# Shaping a minibinder against HybE

The target is HybE, a [NiFe]-hydrogenase assembly chaperone from Gammaproteobacteria.

Target sequence: MPETTWQRLPVELDEDDRFKRVLIEVHKEIYNQYFSDDPLINSNLGFHLHAYRRTSGWRVVLILTPWMLSRLLFPEHDPHIVIPEGWSDEERCGTDYQVLGPSLRLGWSGNYMQSHLNFHTRLGHYLLQPILMNMHNYNSPQEAFEAWNRLIRNRGENMKQMESKRPWQEEVSRRDVVPNYRG

Starting binder: MSEKERLLYLVMAKAIELELKEPDPEKGERLYEGSIELVEKHPKGEYLEEILKAKNADEMIAVIEKLLN

Backbone model:
């Protein structure tokens, strides 16, 4: 039996500036509820969005929070991704936030770009790709983004080689998420 | 965070740290996937100290593979 429908962003968030503000609000709520006195986080980093774009039916953005730098992907249409048991919108409502939900291997993603499913009542289902964790290693947002640039640059060169050796059907048959992001 | 999620966070943070020190996408992929599998299979995390003292990707991969076999 088909299980569960992907809950997409509420239509109210179709406007980019409102989406960005709500995304930040959501993560501040998560911080206050789950992380405000957690020793693993660096509250000095604050909350920042970078590299927001819409591409091939996805909203893609980098978000820096006190606990992680990650790439978030929000589909604009039904992505036809199977929702694992326990992760329907109904099952997630009222449960505690998880930093990394179930791991998903998607056809347009490279191995480094393996995605985790996540959910928030204000956002619906989305994909999360962790980039940096243990944020105490970074004394400022600039340091975090510089470390990300180093990691993505190295991964980008090898990702091109890996993609040609593993012929993921990128733009021709799938959403163009991977090749446009070289960072 | 739950105890299992905190364990995954710490193991993954180490994997990312080692990739940043000595970038190698193939080893980075093994660390990433191995960390997820390791925490799922062994959620008590008795290996955490051994993971955290790994000095490079090869050492951490060896610990992960030992524990998964």
């Amino acid at each position: 039996m088909p299980e569960t429908t992907w809950q997409r962003l509420p239509v109210e968030l179709d406007e980019d500036d409102r989406f960005k503000r709500v995304l930040i609000e959501v993560h501040k709520e998560i911080y206050n509820q789950y992380f405000s006195d957690d020793p693993l986080i660096n509250s000095n980093l604050g909350f920042h969005l970078h590299a927001y774009r819409r591409t091939s039916g996805w909203r893609v953005v980098l978000i820096l929070t006190p606990w992680m730098l990650s790439r978030l992907l929000f589909p604009e249409h039904d992505p036809h991704i199977v929702i694992p048991e326990g992760w329907s919108d109904e099952e997630r409502c009222g449960t505690d936030y998880q930093v990394l939900g179930p791991s998903l291997r998607l056809g347009w993603s490279g191995n480094y770009m393996q995605s985790h499913l996540n959910f928030h009542t204000r956002l619906g289902h989305y994909l999360l790709q962790p980039i940096l964790m243990n944020m105490h290693n970074y004394n400022s947002p600039q340091e975090a983004f510089e470390a990300w640039n180093r990691l993505i640059r190295n991964r980008g060169e090898n990702m091109k080689q890996m993609e040609s050796k593993r012929p993921w059907q990128e733009e021709v048959s799938r959403r163009d998420v991977v090749p446009n992001y070289r960072g | 965070m739950s105890e299992k999620e905190r364990l995954l966070y710490l193991v993954m943070a180490k994997a990312i740290e080692l990739e940043l020190k000595e970038p190698d996408p193939e080893k980075g992929e093994r660390l990433y996937e191995g960390s997820i599998e390791l925490v799922e299979k062994h959620p008590k995390g008795e290996y955490l100290e051994e993971i955290l003292k790994a000095k490079n990707a090869d050492e951490m991969i060896a610990v992960i593979e030992k524990l998964l076999n």

Nothing was measured in a lab: every structure is computed, and every outcome is a prediction.

## The near end of helix 2

Binder Pro25 grazes target Asn154 and Asn158, while binder Glu33 forms a salt bridge with target Arg105. Do isoleucine in place of Pro25 and glutamine in place of Glu33 improve the fit?

Result: No, predicted binding is about unchanged, and the starting binder remains the current lead. Ile25 rests on target Asn154 and Gln33 on target Val177, perhaps offsetting the lost bridge.

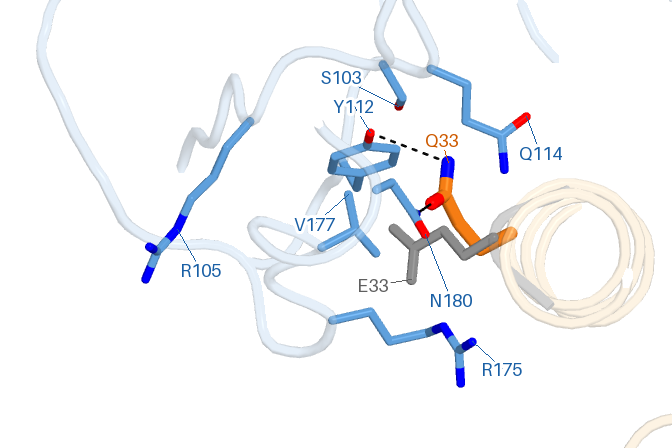
Glutamine (orange) in place of Glu33 (gray), with target Arg105 and Val177 (blue). Each close-up shows one of several predicted models, with close polar atoms joined by dashes; the text goes by what most predictions agree on, which may be fewer bonds.

Would threonine in place of Pro25 be worth keeping, alongside methionine in place of Glu26, which has no steady target contact?

Result: Not especially; modelled binding barely changes. Thr25 meets target Tyr112 and hydrogen-bonds to Asn158, a bond that may merely replace one to water. Met26 finds no lasting partner.

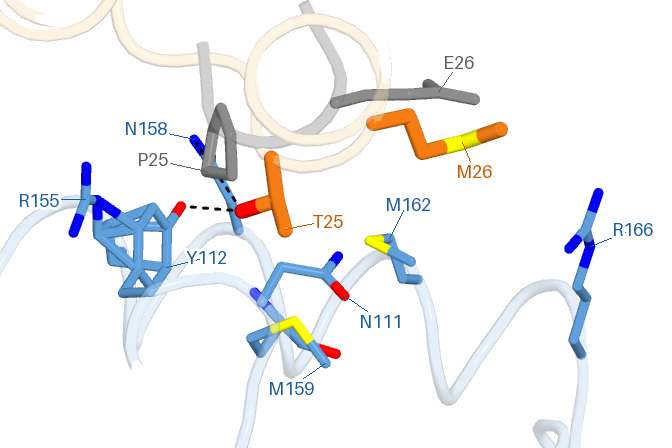
Threonine in place of Pro25 and methionine in place of Glu26, with target Tyr112 and Asn158.

## The binder's amino end

Binder Met1 lies against target Phe35, and binder Leu10 brushes target Leu40. Is aspartate in place of Met1, with valine in place of Leu10, an upgrade?

Result: No, a predicted downgrade. The mutant cannot be placed reliably, though a charge would plausibly suit Phe35's nonpolar ring poorly.

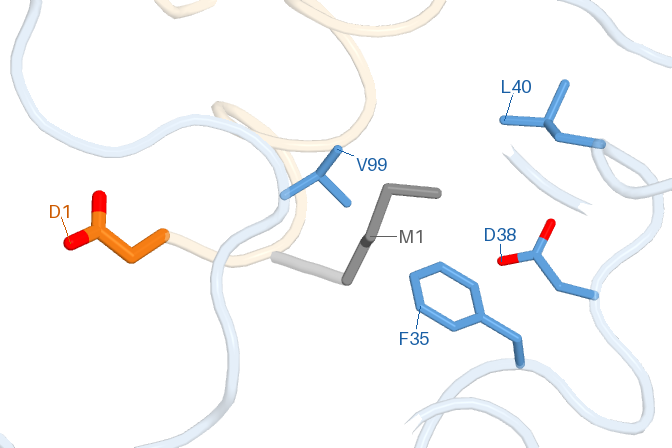
Aspartate in place of Met1, overlaid on the current lead's pose, with target Phe35.

Binder Glu5 touches target Gln98 and Val99, hydrogen-bonding to the latter's backbone. With asparagine in place of Glu5 and glutamate in place of Pro25, which way does binding move?

Result: Upward in the prediction, and this mutant becomes the current lead. Asn5 bonds to the backbones of target Val99 and Leu100, Glu25 meets target Arg155, and binder Tyr9 gains contact with Val99. The short amide may fit this target loop better, but either edit could be responsible.

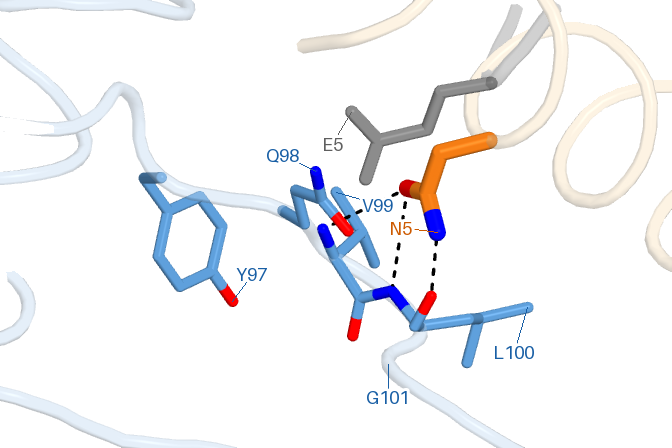
Asparagine in place of Glu5, with target Gln98, Val99 and Leu100.

## The face formed by both helices

Binder Arg6 forms a salt bridge with target Asp38, and binder Glu19 leans on target Leu151. Do valine in place of Arg6 and tyrosine in place of Glu19 improve complementarity?

Result: No, predicted binding worsens greatly. No dependable pose emerges, so contacts cannot explain why.

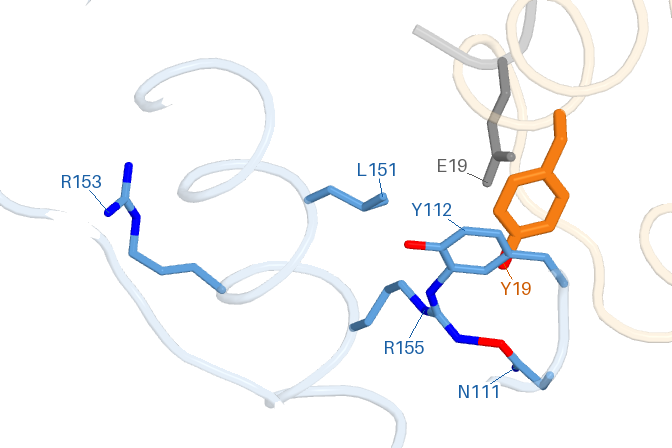
Tyrosine in place of Glu19, with target Leu151 and Arg155.

Binder Leu20 sits against target Leu132 and Leu151, its backbone bonded to Arg150; binder Glu33 still pairs with target Arg105. Would histidine in place of Leu20 and aspartate in place of Glu33 be worth keeping?

Result: Yes, computed binding improves greatly, and both join the current lead. In a shifted pose, His20 keeps the Leu151 contact and hydrogen-bonds to target Arg155 and the Ile131 backbone. Asp33 retains the salt bridge and adds a bond to target Ser103. Both edits may help by satisfying more polar groups.

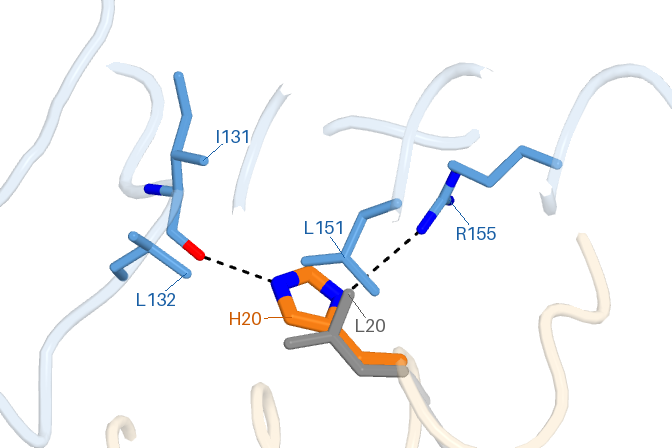
Histidine in place of Leu20, the earlier binder overlaid on the new pose, with target Ile131, Leu151 and Arg155.

Binder Met12 nestles against target Leu100 and Met133, and binder Tyr32 against target Gln114. Is phenylalanine in place of Met12, with aspartate in place of Tyr32, an upgrade?

Result: No, a steep predicted downgrade, without a trustworthy pose. A rigid ring might crowd position 12, or position 32 might miss its aromatic surface.

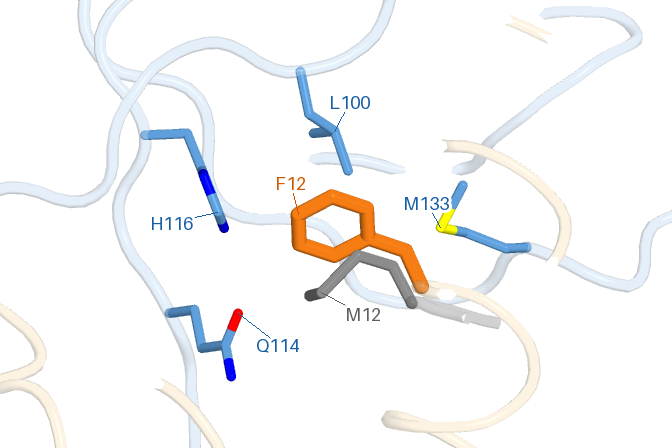
Phenylalanine in place of Met12, with target Leu100 and Met133.

Binder Asn5 now bonds to the backbones of target Tyr97 and Val99, and binder Glu25 touches target Tyr112. Where does binding go with isoleucine in place of Asn5 and threonine in place of Glu25?

Result: Sharply downward, as modelled. Ile5 lies against target Tyr34 and Phe35 instead, and Thr25 scarcely reaches Tyr112. Isoleucine's side chain cannot hydrogen-bond, which probably loosens the hold on the target loop.

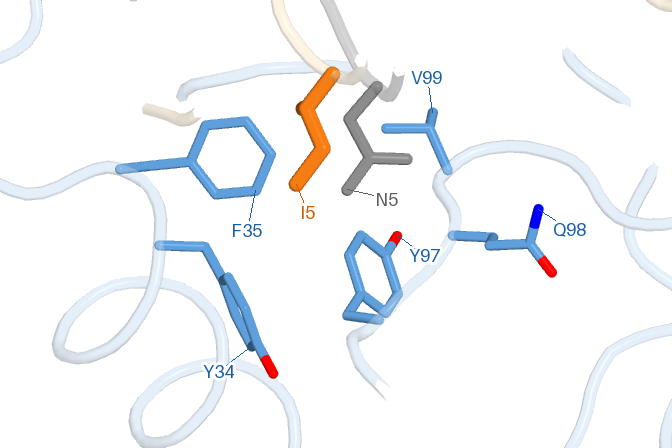
Isoleucine in place of Asn5, with target Tyr34, Phe35, Tyr97 and Val99.

Binder Glu17 only skims target Asn134. Does arginine in place of Glu17 improve the fit, together with valine in place of Met12 beside target Leu100 and Met133?

Result: No, expected binding stays level. Val12 keeps both nonpolar partners and Arg17 hydrogen-bonds to Asn134. However, binder His20 loses its hydrogen bonds and binder Glu29 its bridge to target Arg105, so gains and losses may cancel.

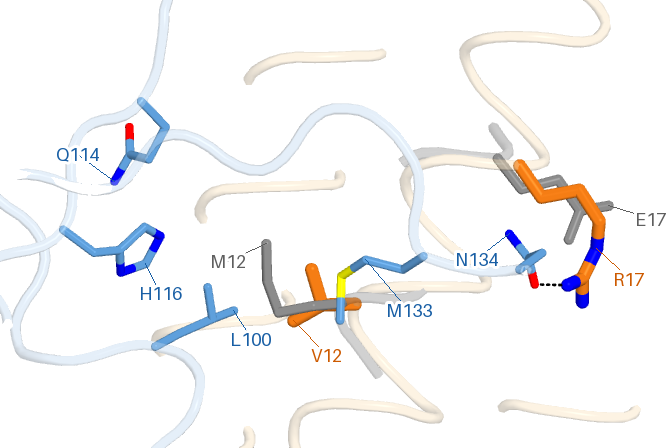
Valine in place of Met12 and arginine in place of Glu17, with target Leu100, Met133 and Asn134.

Binder Tyr9 fits among target Leu40, Trp67 and Met133, bonding to the backbones of the last two; binder Ile36 touches target His116. Would glycine in place of Tyr9 and valine in place of Ile36 be worth adopting?

Result: No, predicted binding falls steeply, and the pose is uncertain. Glycine is the likelier cause, since it removes both ring and hydroxyl and tends to destabilize helices.

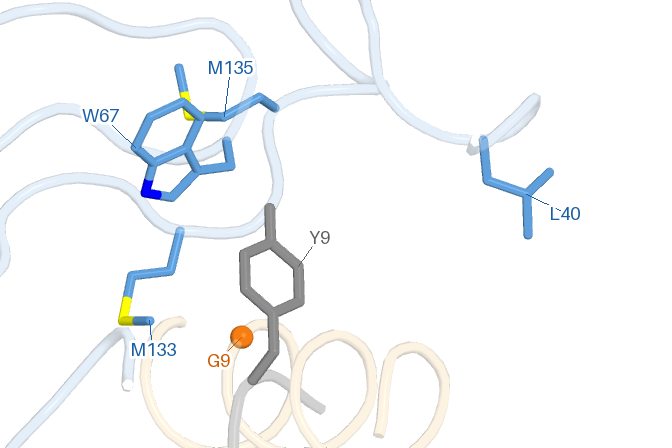
Glycine in place of Tyr9, with target Leu40, Trp67 and Met133.

Binder Glu25 and Tyr32 contact target Tyr112 and Gln114, respectively. Is glutamine in place of Glu25, with glutamate in place of Tyr32, an upgrade?

Result: No, a large computed downgrade, with no reliable placement. An acid at position 32 again accompanies a heavy loss, suggesting that the ring matters.

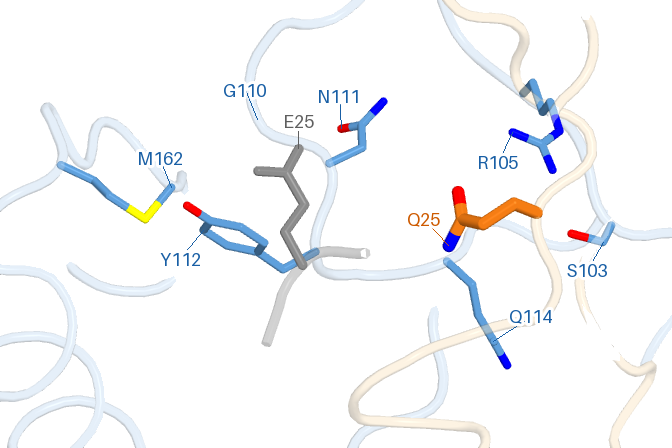
Glutamine in place of Glu25, overlaid on the current lead's pose, with target Tyr112 and Gln114.

Binder Arg6 engages target Asp38 and Leu40, while binder His20 holds target Ile131, Leu151 and Arg155. Which way does binding move with lysine in place of Arg6 and leucine in place of His20?

Result: Far downward in the prediction. The pose shifts, Lys6 hardly reaches Asp38, and Leu20 returns to target Leu132 and Leu151. Losing histidine's hydrogen bonds is a plausible cause, mirroring the earlier gain.

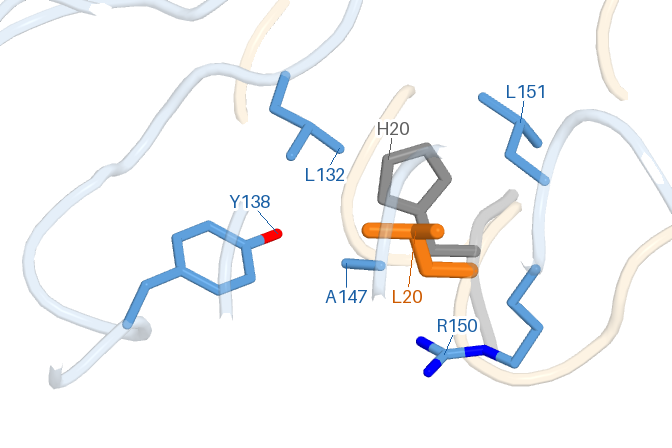
Leucine in place of His20, the current lead overlaid on the new pose, with target Leu132 and Leu151.

## Around target Gln114 and His116

Binder Glu19 now forms a salt bridge with target Arg155, and binder Asp33 bonds with target Arg105 and Ser103. Do isoleucine in place of Glu19 and asparagine in place of Asp33 improve complementarity?

Result: Yes, predicted binding improves, making this the current lead. Ile19 has no steady partner, Asn33 hydrogen-bonds to target Gln114, and binder Tyr32 regains a bond to target His116. Better seating of that tyrosine may help, but with both salt bridges and His20's bond to Arg155 gone, contacts explain the gain only partly.

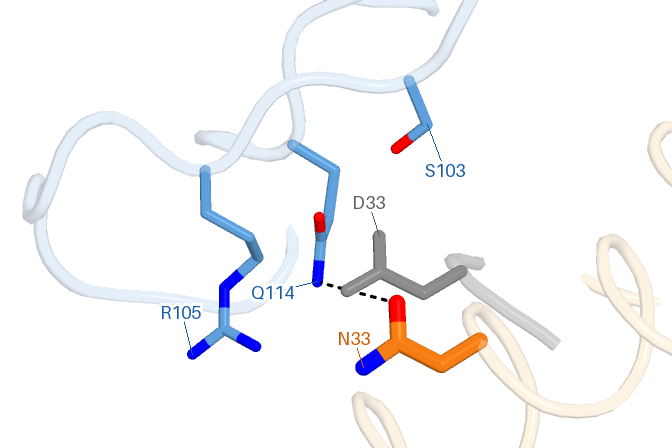
Asparagine in place of Asp33, with target Ser103, Arg105 and Gln114.

Binder Leu8 rests on target Leu100, and binder Tyr32 spans target Gln114, His116 and Pro130. Would glutamate in place of Leu8 and lysine in place of Tyr32 be worth keeping?

Result: No, modelled binding declines severely. Glu8 only grazes the target loop. Lys32 touches His116 and bonds to Gln114's backbone but misses Pro130. Charged side chains probably replace this nonpolar packing poorly.

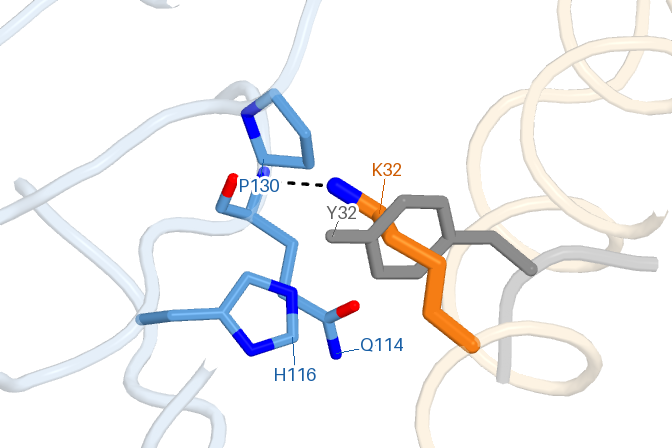
Lysine in place of Tyr32, with target Gln114, His116 and Pro130.

## Along helix 1

Binder Arg6 still engages target Asp38 and Leu40, while the binder's loop residue Pro23 lacks a steady partner. Is proline in place of Arg6, with serine in place of Pro23, an upgrade?

Result: No, more of a predicted sidegrade. Pro6 makes no lasting contact and Ser23 just brushes target Asn158, so the Asp38 salt bridge appears dispensable here.

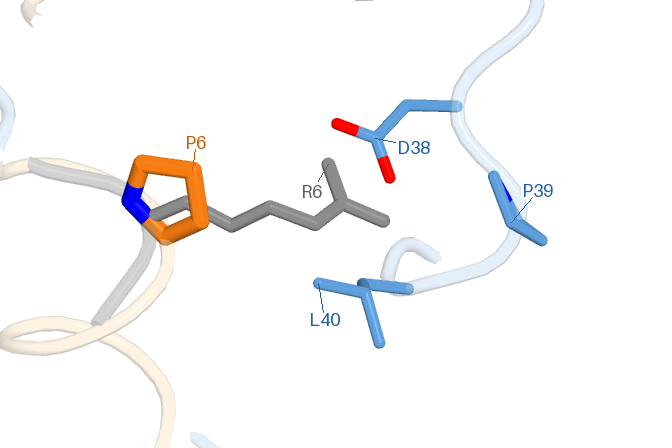
Proline in place of Arg6, with target Asp38 and Leu40.

Binder Met12 and Ile16 share target Met133 and also touch target Leu100 and Pro130, respectively. Where does binding go with valine in place of Met12 and leucine in place of Ile16?

Result: Neither way appreciably, as computed. Both keep the same partners, suggesting that this patch accepts several aliphatic shapes.

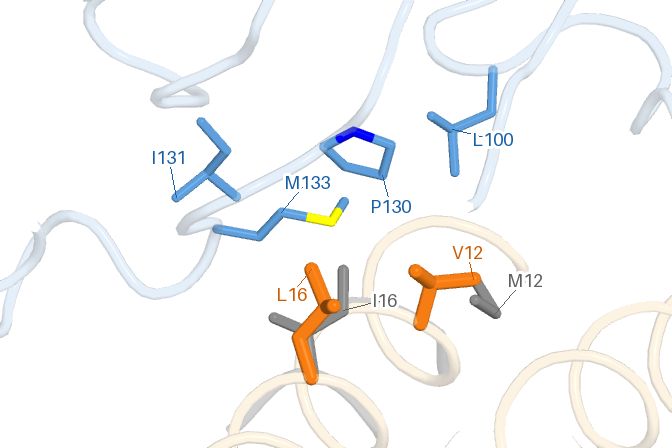
Valine in place of Met12 and leucine in place of Ile16, with target Leu100, Pro130 and Met133.

## The whole interface

The best design carries Asn5, Ile19, His20, Glu25 and Asn33. Its interface is confidently modelled, and it is predicted to bind far better than the start.

Final binder: MSEKNRLLYLVMAKAIELIHKEPDEEKGERLYNGSIELVEKHPKGEYLEEILKAKNADEMIAVIEKLLN

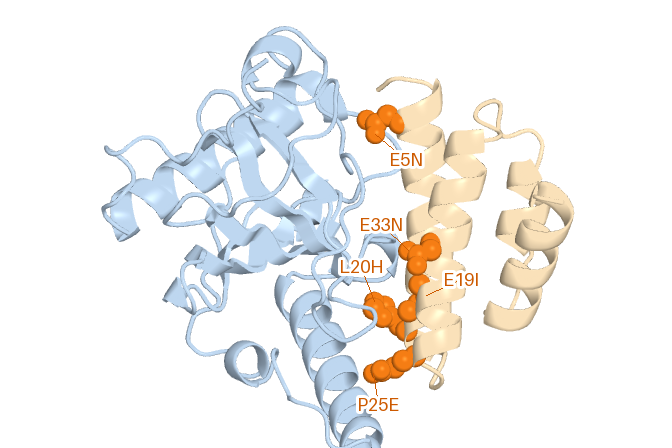
The final complex, with the target pale blue, the binder pale orange and side chains that differ from the start as orange spheres.

What does HybE want from a binder? Edits came in pairs, so individual preferences are inferred. On helix 1, the predictions favor side chains that hydrogen-bond to the target's backbone: asparagine at 5, tyrosine at 9 and histidine at 20. Between them, they favor aliphatic residues at 8, 12 and 16, covering target Leu100, Pro130 and Met133.

On helix 2, they favor tyrosine at 32 against target His116, asparagine at 33 beside target Gln114 and, more tentatively, glutamate at 25 near target Arg155. Salt bridges from binder positions 6, 19 and 33 appear optional. The predictions argue against charges at 1, 8 or 32, purely nonpolar side chains at 5 or 20, glycine at 9, and possibly aromatic rings at 12 or 19.